The target was the RNA chaperone Hfq from Enterococcus.

Target sequence: MENRTTERQKAFRPKRPVKRMPNQRELLERKKGQLVKVAFLDGKMVTGTLLEIGKYECLLAVKEKEQPVIVYKHAIKYLY

Starting nanobody (both chains numbered sequentially): QVQLQESGGGLVQPGGSLRLSCAASGSGSIFDSMGWYRQDPGKGRELVALITFLGQTAYAGSVKGRFTISRDNAKNTVYLEMSSLKPEDTAVYYCNAAVQVSVDLLGSFWGQGTQVTVSS

Predicted starting complex, target first:
Amino acid sequence: MENRTTERQKAFRPKRPVKRMPNQRELLERKKGQLVKVAFLDGKMVTGTLLEIGKYECLLAVKEKEQPVIVYKHAIKYLY
Amino acid sequence: QVQLQESGGGLVQPGGSLRLSCAASGSGSIFDSMGWYRQDPGKGRELVALITFLGQTAYAGSVKGRFTISRDNAKNTVYLEMSSLKPEDTAVYYCNAAVQVSVDLLGSFWGQGTQVTVSS
Repeated sequence: MENRTTERQKAFRPKRPVKRMPNQRELLERKKGQLVKVAFLDGKMVTGTLLEIGKYECLLAVKEKEQPVIVYKHAIKYLY
Repeated sequence: QVQLQESGGGLVQPGGSLRLSCAASGSGSIFDSMGWYRQDPGKGRELVALITFLGQTAYAGSVKGRFTISRDNAKNTVYLEMSSLKPEDTAVYYCNAAVQVSVDLLGSFWGQGTQVTVSS
């Protein structure tokens, strides 16, 4: 009688579960299209949808603003 | 509990059209953004199109001019009109919806995926 053993799960071996840590560019690219919180160096925070990622800036759609906000990457303390 | 239900996928010939729909249930709030991602086997998900609460849109370069995203906020539903379909558009398409749940908490929800296959 076939059991739900580790044999079938081992045939579906999980992908490298301990991956190298993604770099800053990879982490930001994964956030494209998603709702994020951006913390600025001056202590302010903004929540918005990450529309586009440029070389030096991002476009952030902030609730109730008609136009996207240009956010310069060098002003960002962290983002999540 | 938020649940997203996709529909509209299927098999279509090159040059054909499909309309994907994704209805969200279990939330009384209108989402800050809704969108579509797609995934080829063995690759990560890539953004196809998104639309914000105010109707601002963004598209992947490969679909711009062929795909149109829209939403009906009253129905918590997002649509993707796909035209001039190419074999390269073959993928599993996932609906995504995101909302700020509270000052400190963001919510992001995913559908189960719907297969789109473009082949002769």

Every structure and outcome here came from computational prediction, with nothing measured in the lab.

Round 1 made the binder swaps I30->D + F53->Y in CDR1, where neither residue had held a steady contact with Hfq. The predicted outcome was a more stable complex, and this became the running best. D30 hydrogen-bonded to the backbone of Hfq's K63 while Y53 packed against that lysine, so either new contact could have helped.

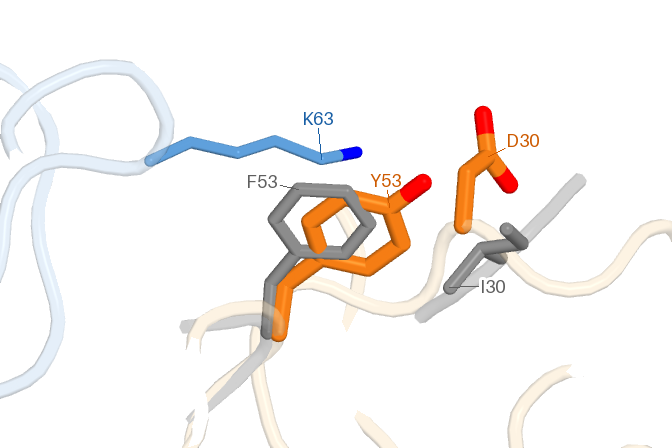
I30->D + F53->Y beside Hfq's K63, with old side chains gray, new ones orange and target residues blue. Throughout, dashed lines are the polar contacts of just the one model drawn; the description keeps to bonds found in a majority of the models.

Round 2 tried S33->F + Y53->D. S33 had grazed Hfq's G33 and T49, and Y53 had rested on its K63. The predicted binding call was a large loss. No reliable pose emerged; phenylalanine may have crowded position 33, or the ring at 53 may have been missed.

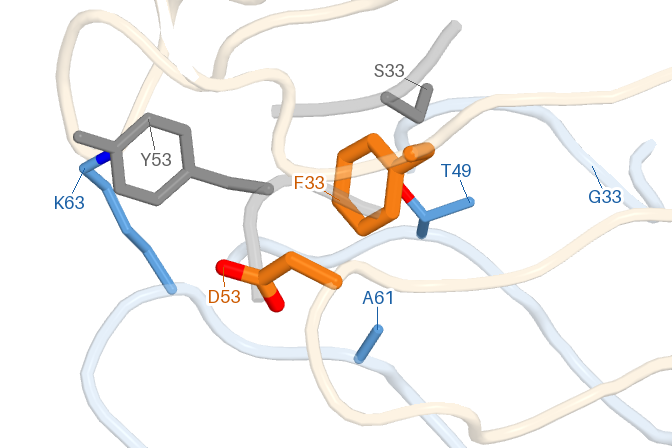
S33->F + Y53->D near Hfq's G33, T49 and K63.

Round 3 tested V99->N + L105->Y in CDR3. V99 had brushed Hfq's L35, and L105 had no lasting contact. The variant was predicted to be less able to bind. Neither position gained anything, and the binder's Y53 lost its packing on target K63, perhaps an indirect effect of altering CDR3.

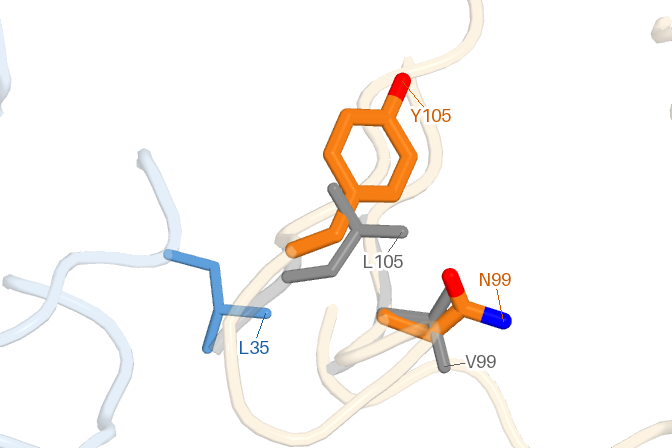
V99->N + L105->Y near Hfq's L35.

Round 4 brought L106->M + S108->D in CDR3. L106 had packed on Hfq's L35 and V36, while S108 had no steady partner. The pair destabilized the modelled complex. M106 kept only L35, and Y53 again left target K63. Those losses apparently outweighed a new salt bridge from binder D104 to target K37.

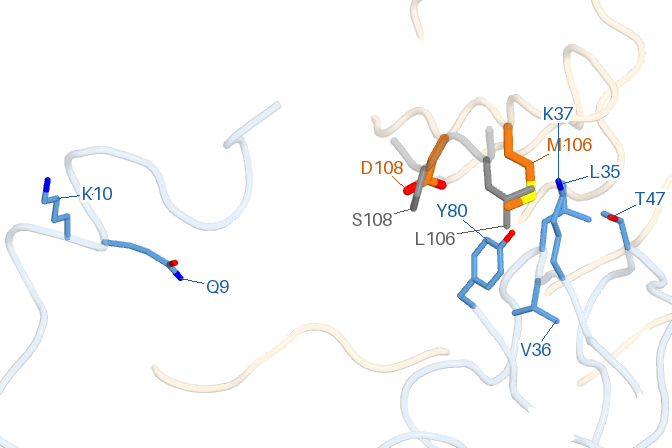
L106->M + S108->D near Hfq's L35, V36 and K37.

Round 5 combined Y53->W + V103->Y + L106->Y. Y53 had lain against Hfq's K63, V103's backbone had bonded to its K37, and L106 had covered its L35 and V36. The computed call was a large loss of binding. The pose became uncertain, possibly because three larger aromatics could not all fit.

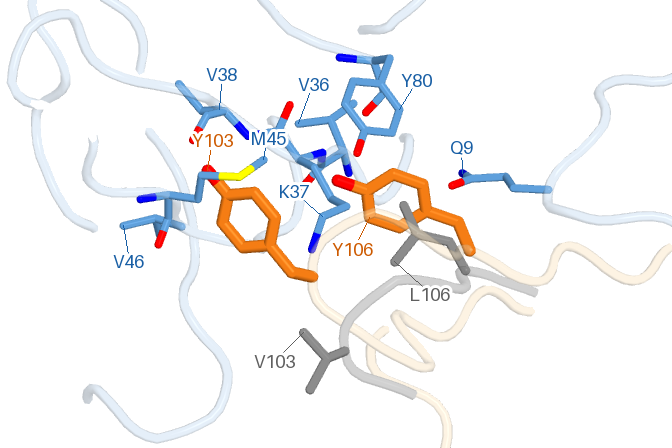
V103->Y + L106->Y overlaid on the earlier pose, near Hfq's V36 and K37.

Round 6 made L54->N + L106->I + S108->E. L54 had touched Hfq's E64, L106 its L35 and V36, and S108 nothing steadily. The variant was expected to bind about as well, and the running best stood. In a shifted pose, N54 hydrogen-bonded to the target backbone at K63 and K65, I106 kept leucine's contacts, and E108 skimmed target T6 and R8. Any gain from the new bonds may have been offset elsewhere.

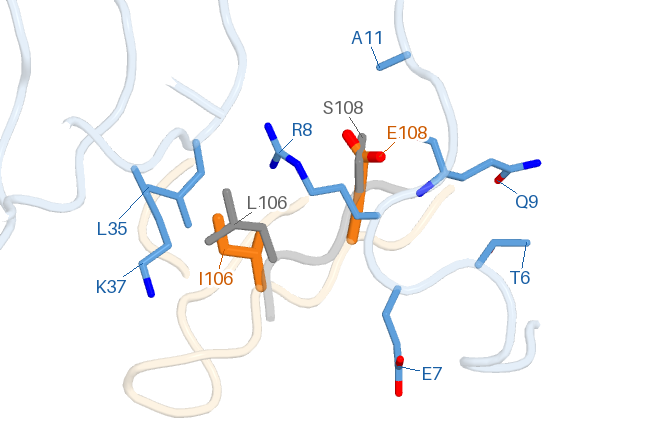
L106->I + S108->E near Hfq's T6, R8 and L35.

Round 7 tried L54->N + Q56->N in CDR2, where L54 had packed on Hfq's E64 and Q56 had bonded to its E66 backbone. The predicted outcome was a steadier complex, making this the running best. N54 again bonded to the target's K63 and K65 backbone, and N56 settled on its P68. Short amides plausibly suited this polar loop, though neither swap was tested alone.

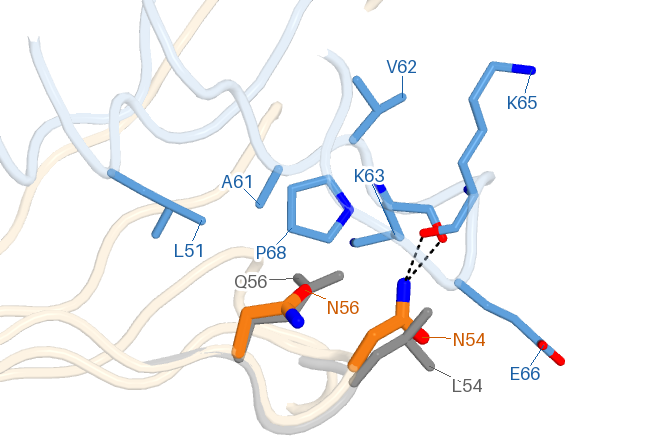
L54->N + Q56->N beside Hfq's K63, K65, E66 and P68.

Round 8 tested V103->G + L106->I. V103's backbone had bonded to Hfq's K37, and L106 had packed along its L35, V36 and K37. The predicted binding call was a loss. All those contacts survived and binder N56 added target L51, so the contacts did not explain the drop.

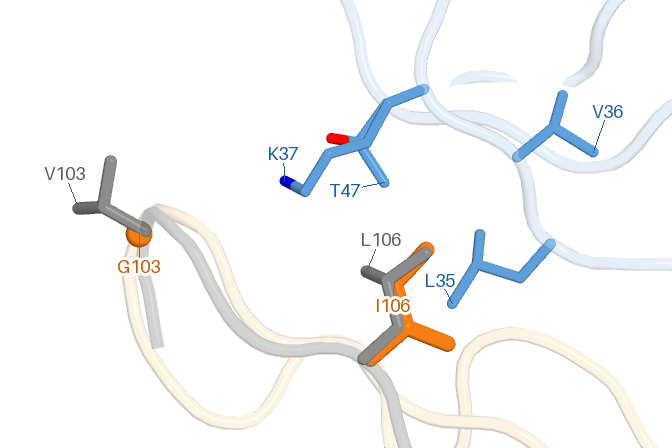
V103->G + L106->I beside Hfq's L35, V36 and K37.

Round 9 combined D32->A + S33->R + T52->S. D32 had packed on Hfq's L35 and K63 and formed a salt bridge with the latter. S33 had grazed its G33 and T49, and T52 had sat on its T49 and A61. The variant was predicted to be far less able to bind, and no dependable pose was found. Removing an acid and adding arginine probably suited this lysine-rich surface poorly.

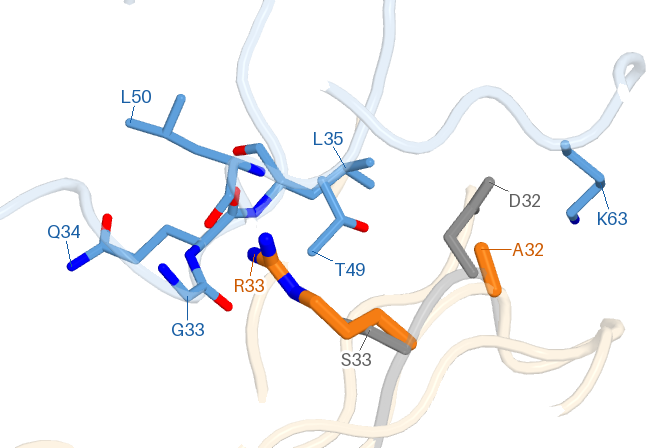
D32->A + S33->R overlaid on the earlier pose, near Hfq's L35, T49 and K63.

Round 10 made Y53->F + Q100->D. Y53 had packed on Hfq's K63, and CDR3's Q100 on its T47. The swaps greatly destabilized the modelled complex. Yet F53 and D100 kept those contacts, D100 added a salt bridge to target K37, and binder S102's backbone bonded to K37 too. The tyrosine hydroxyl may have mattered, but the contacts offered no explanation.

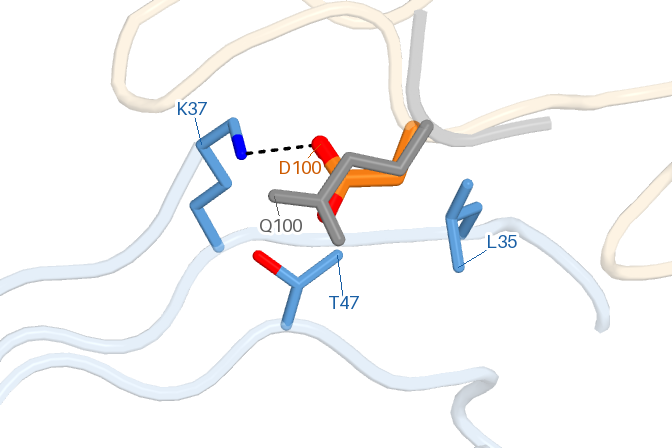
Q100->D beside Hfq's K37 and T47.

Round 11 tried N54->Q + Q100->W. N54 had held Hfq's backbone at K63 and K65, and Q100 had leaned on its T47. The computed call was a large loss of binding. No trustworthy pose remained; the longer amide may have missed its backbone partners, or tryptophan may have been too bulky.

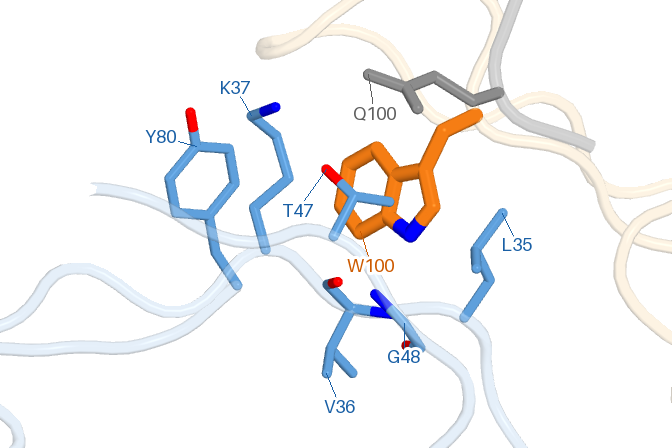
Q100->W overlaid on the earlier pose, near Hfq's K37 and T47.

Round 12 tested A98->Y + Q100->L, replacing residues that had packed on Hfq's L35 and T47, respectively. The variant was expected to bind far less well. It could not be placed reliably, perhaps because tyrosine overfilled alanine's space or because position 100 needed a polar group.

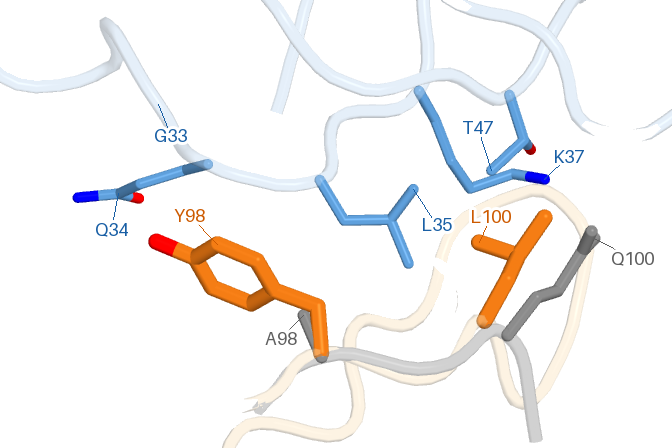
A98->Y + Q100->L overlaid on the earlier pose, near Hfq's L35 and T47.

Round 13 brought D30->S + D32->A + N56->T. Both aspartates had engaged Hfq's K63, D32 had also touched its L35, and N56 had rested on its P68. The predicted outcome was a less stable complex. S30 lost contact, A32 kept only L35, and T56 merely brushed target L51 and P68. Binder T52 lost its packing and N54 its K63 bond. New framework bonds to target K32 and Q34 apparently could not replace the grip around K63.

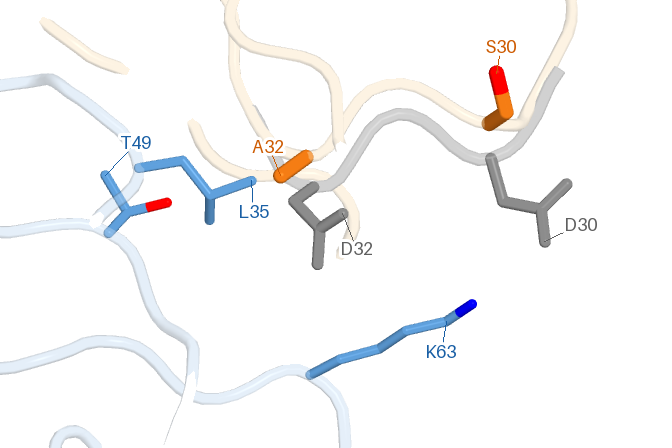
D30->S + D32->A near Hfq's L35 and K63.

Round 14 made D32->Y + N56->W, at the salt bridge to Hfq's K63 and the contact with its P68. The predicted binding call was a large loss. The pose was unresolved, plausibly through the missing charge, the added bulk or both.

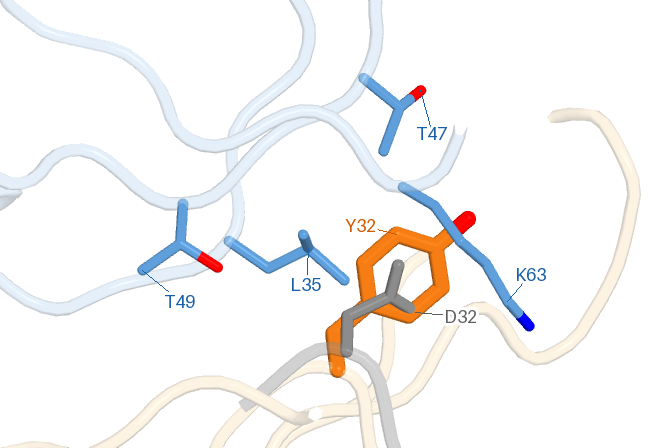
D32->Y near Hfq's L35, T49 and K63.

Round 15 combined D30->Y + S33->D + L50->F. D30 had bonded to Hfq's K63 backbone, S33 had skimmed its G33 and T49, and CDR2's L50 had packed on that same pair. The variant was predicted to be far less able to bind. No credible pose formed; a ring and a charge side by side may have fitted that small patch badly.

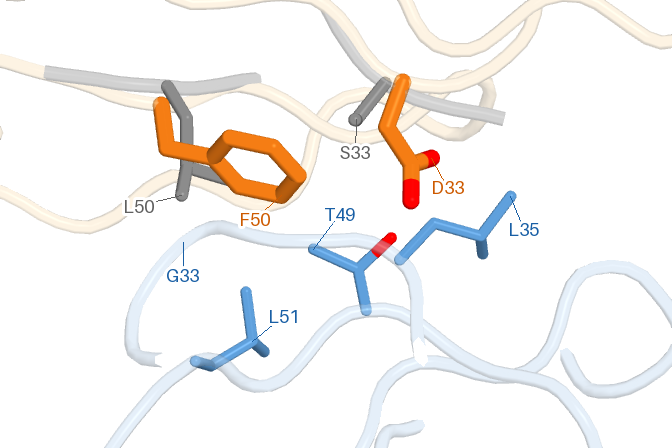
S33->D + L50->F overlaid on the earlier pose, near Hfq's G33 and T49.

Round 16 tried D30->M + V99->F. D30 had bonded to Hfq's K63 backbone, and V99 had grazed its L35. The pair destabilized the modelled complex. M30 and F99 only brushed those residues. Binder L47 and Y59 gained contacts at target G33 and K32, but the lost D30 bond probably mattered more.

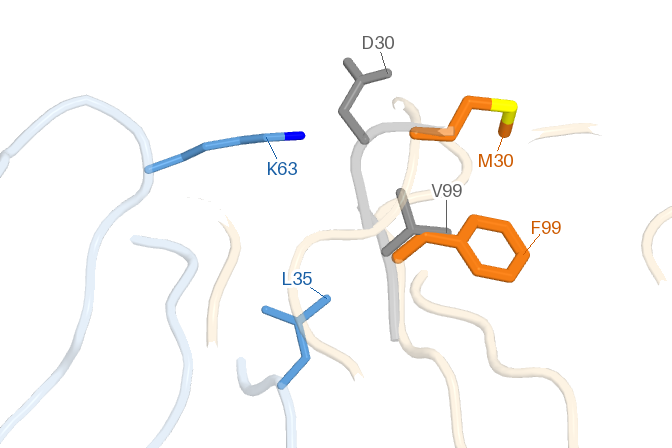
D30->M + V99->F near Hfq's L35 and K63.

Round 17 tested D30->E + D32->G, changing both aspartates that had held Hfq's K63. The computed call was a large loss of binding. No firm pose appeared, suggesting that a longer acid at 30 could not make up for losing the salt bridge and packing at 32.

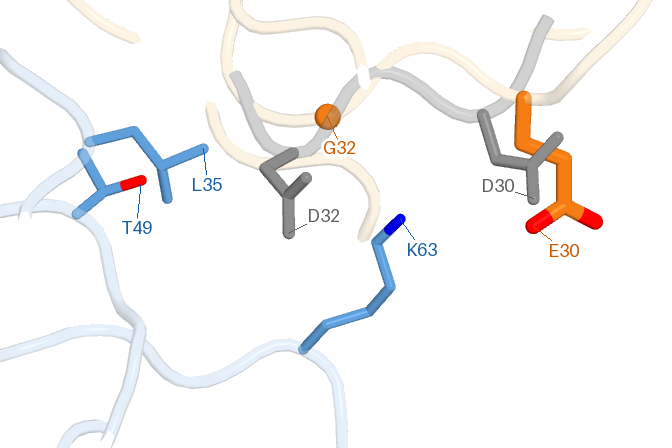
D30->E + D32->G overlaid on the earlier pose, near Hfq's L35 and K63.

Round 18 made S33->V + A58->L + Q100->D. S33 had lightly touched Hfq's G33 and T49, CDR2's A58 had packed on its L51, and Q100 on its T47. The variant was expected to bind better and became the running best. V33 packed on target T49 and L58 on target K32, while D100 added a salt bridge to K37 and a hydrogen bond to T47. Binder N54 also reached the target's V62 backbone, though L47 and L50 each lost a contact. Modestly larger aliphatic side chains may have improved the fit. Q100->D had also been part of round 10's loss, so it could not be credited alone.

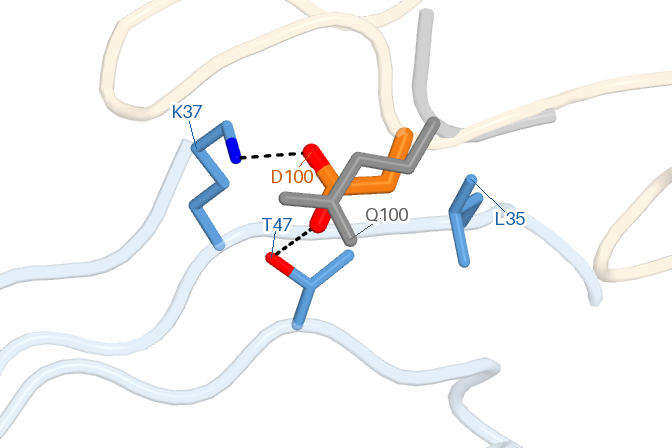
Q100->D beside Hfq's L35, K37 and T47.

Round 19 brought S29->Y + V103->G + L105->G. S29 in CDR1 had no steady contact, V103's backbone had bonded to Hfq's K37, and L105 had grazed that lysine. The predicted outcome was a more stable complex, and all three swaps were kept. Y29 and G103 made no lasting contact, G105 still grazed K37, and binder S102 lost its bond to it. The contacts did not explain the gain. Glycines might have relaxed CDR3, although V103->G had accompanied a loss in round 8.

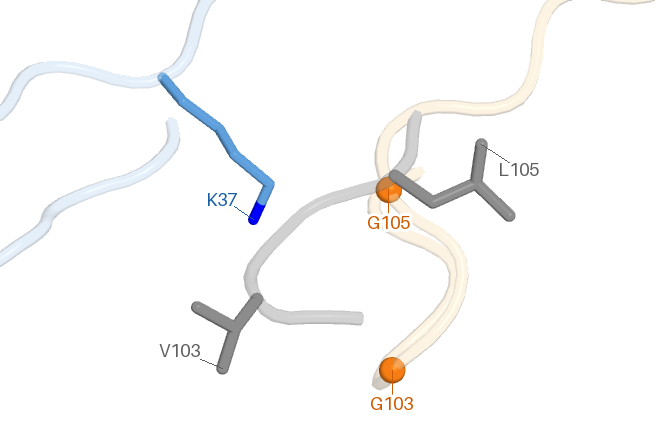
V103->G + L105->G near Hfq's K37.

The best design overall carried the swaps of rounds 1, 7, 18 and 19. Its modelled interface was confident, and it was predicted to bind far better than the start.

Final sequence: QVQLQESGGGLVQPGGSLRLSCAASGSGYDFDVMGWYRQDPGKGRELVALITYNGNTLYAGSVKGRFTISRDNAKNTVYLEMSSLKPEDTAVYYCNAAVDVSGDGLGSFWGQGTQVTVSS

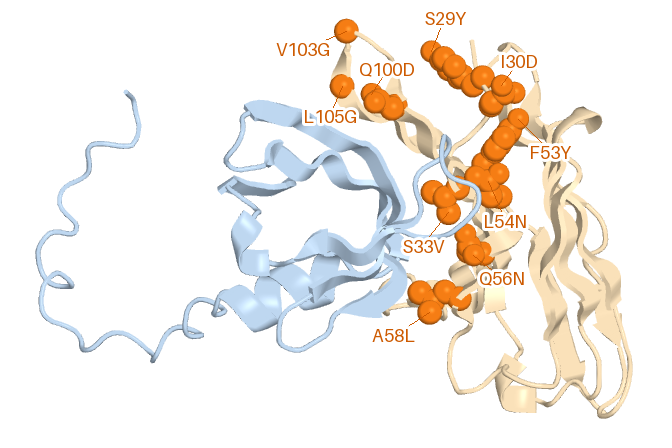
The whole final complex, with Hfq pale blue, the binder pale orange and side chains that differ from the start as orange spheres.

The predictions favored a binder that surrounded Hfq's K63, with aspartate at 32 for the salt bridge, aspartate at 30 and asparagine at 54 for backbone bonds, and tyrosine at 53 for packing. Along the target's strands they favored compact side chains: V33 and T52 on Hfq's T49, L50 on its G33, A98 on its L35, and L106 across its L35 to K37. Binder N56 against target L51 and P68, and L58 against target K32, completed the packing. An aspartate at 100 paired with Hfq's K37 and T47, but helped only as part of one combination.

The predictions disfavored replacing binder D30, D32 or Y53, since every such variant fared worse. They also disfavored new aromatics at 32, 33, 50, 56, 98, 100 or 106, and a charge at 33. Because swaps always came in groups, these preferences were inferred from combinations, and an added salt bridge did not by itself ensure better predicted binding.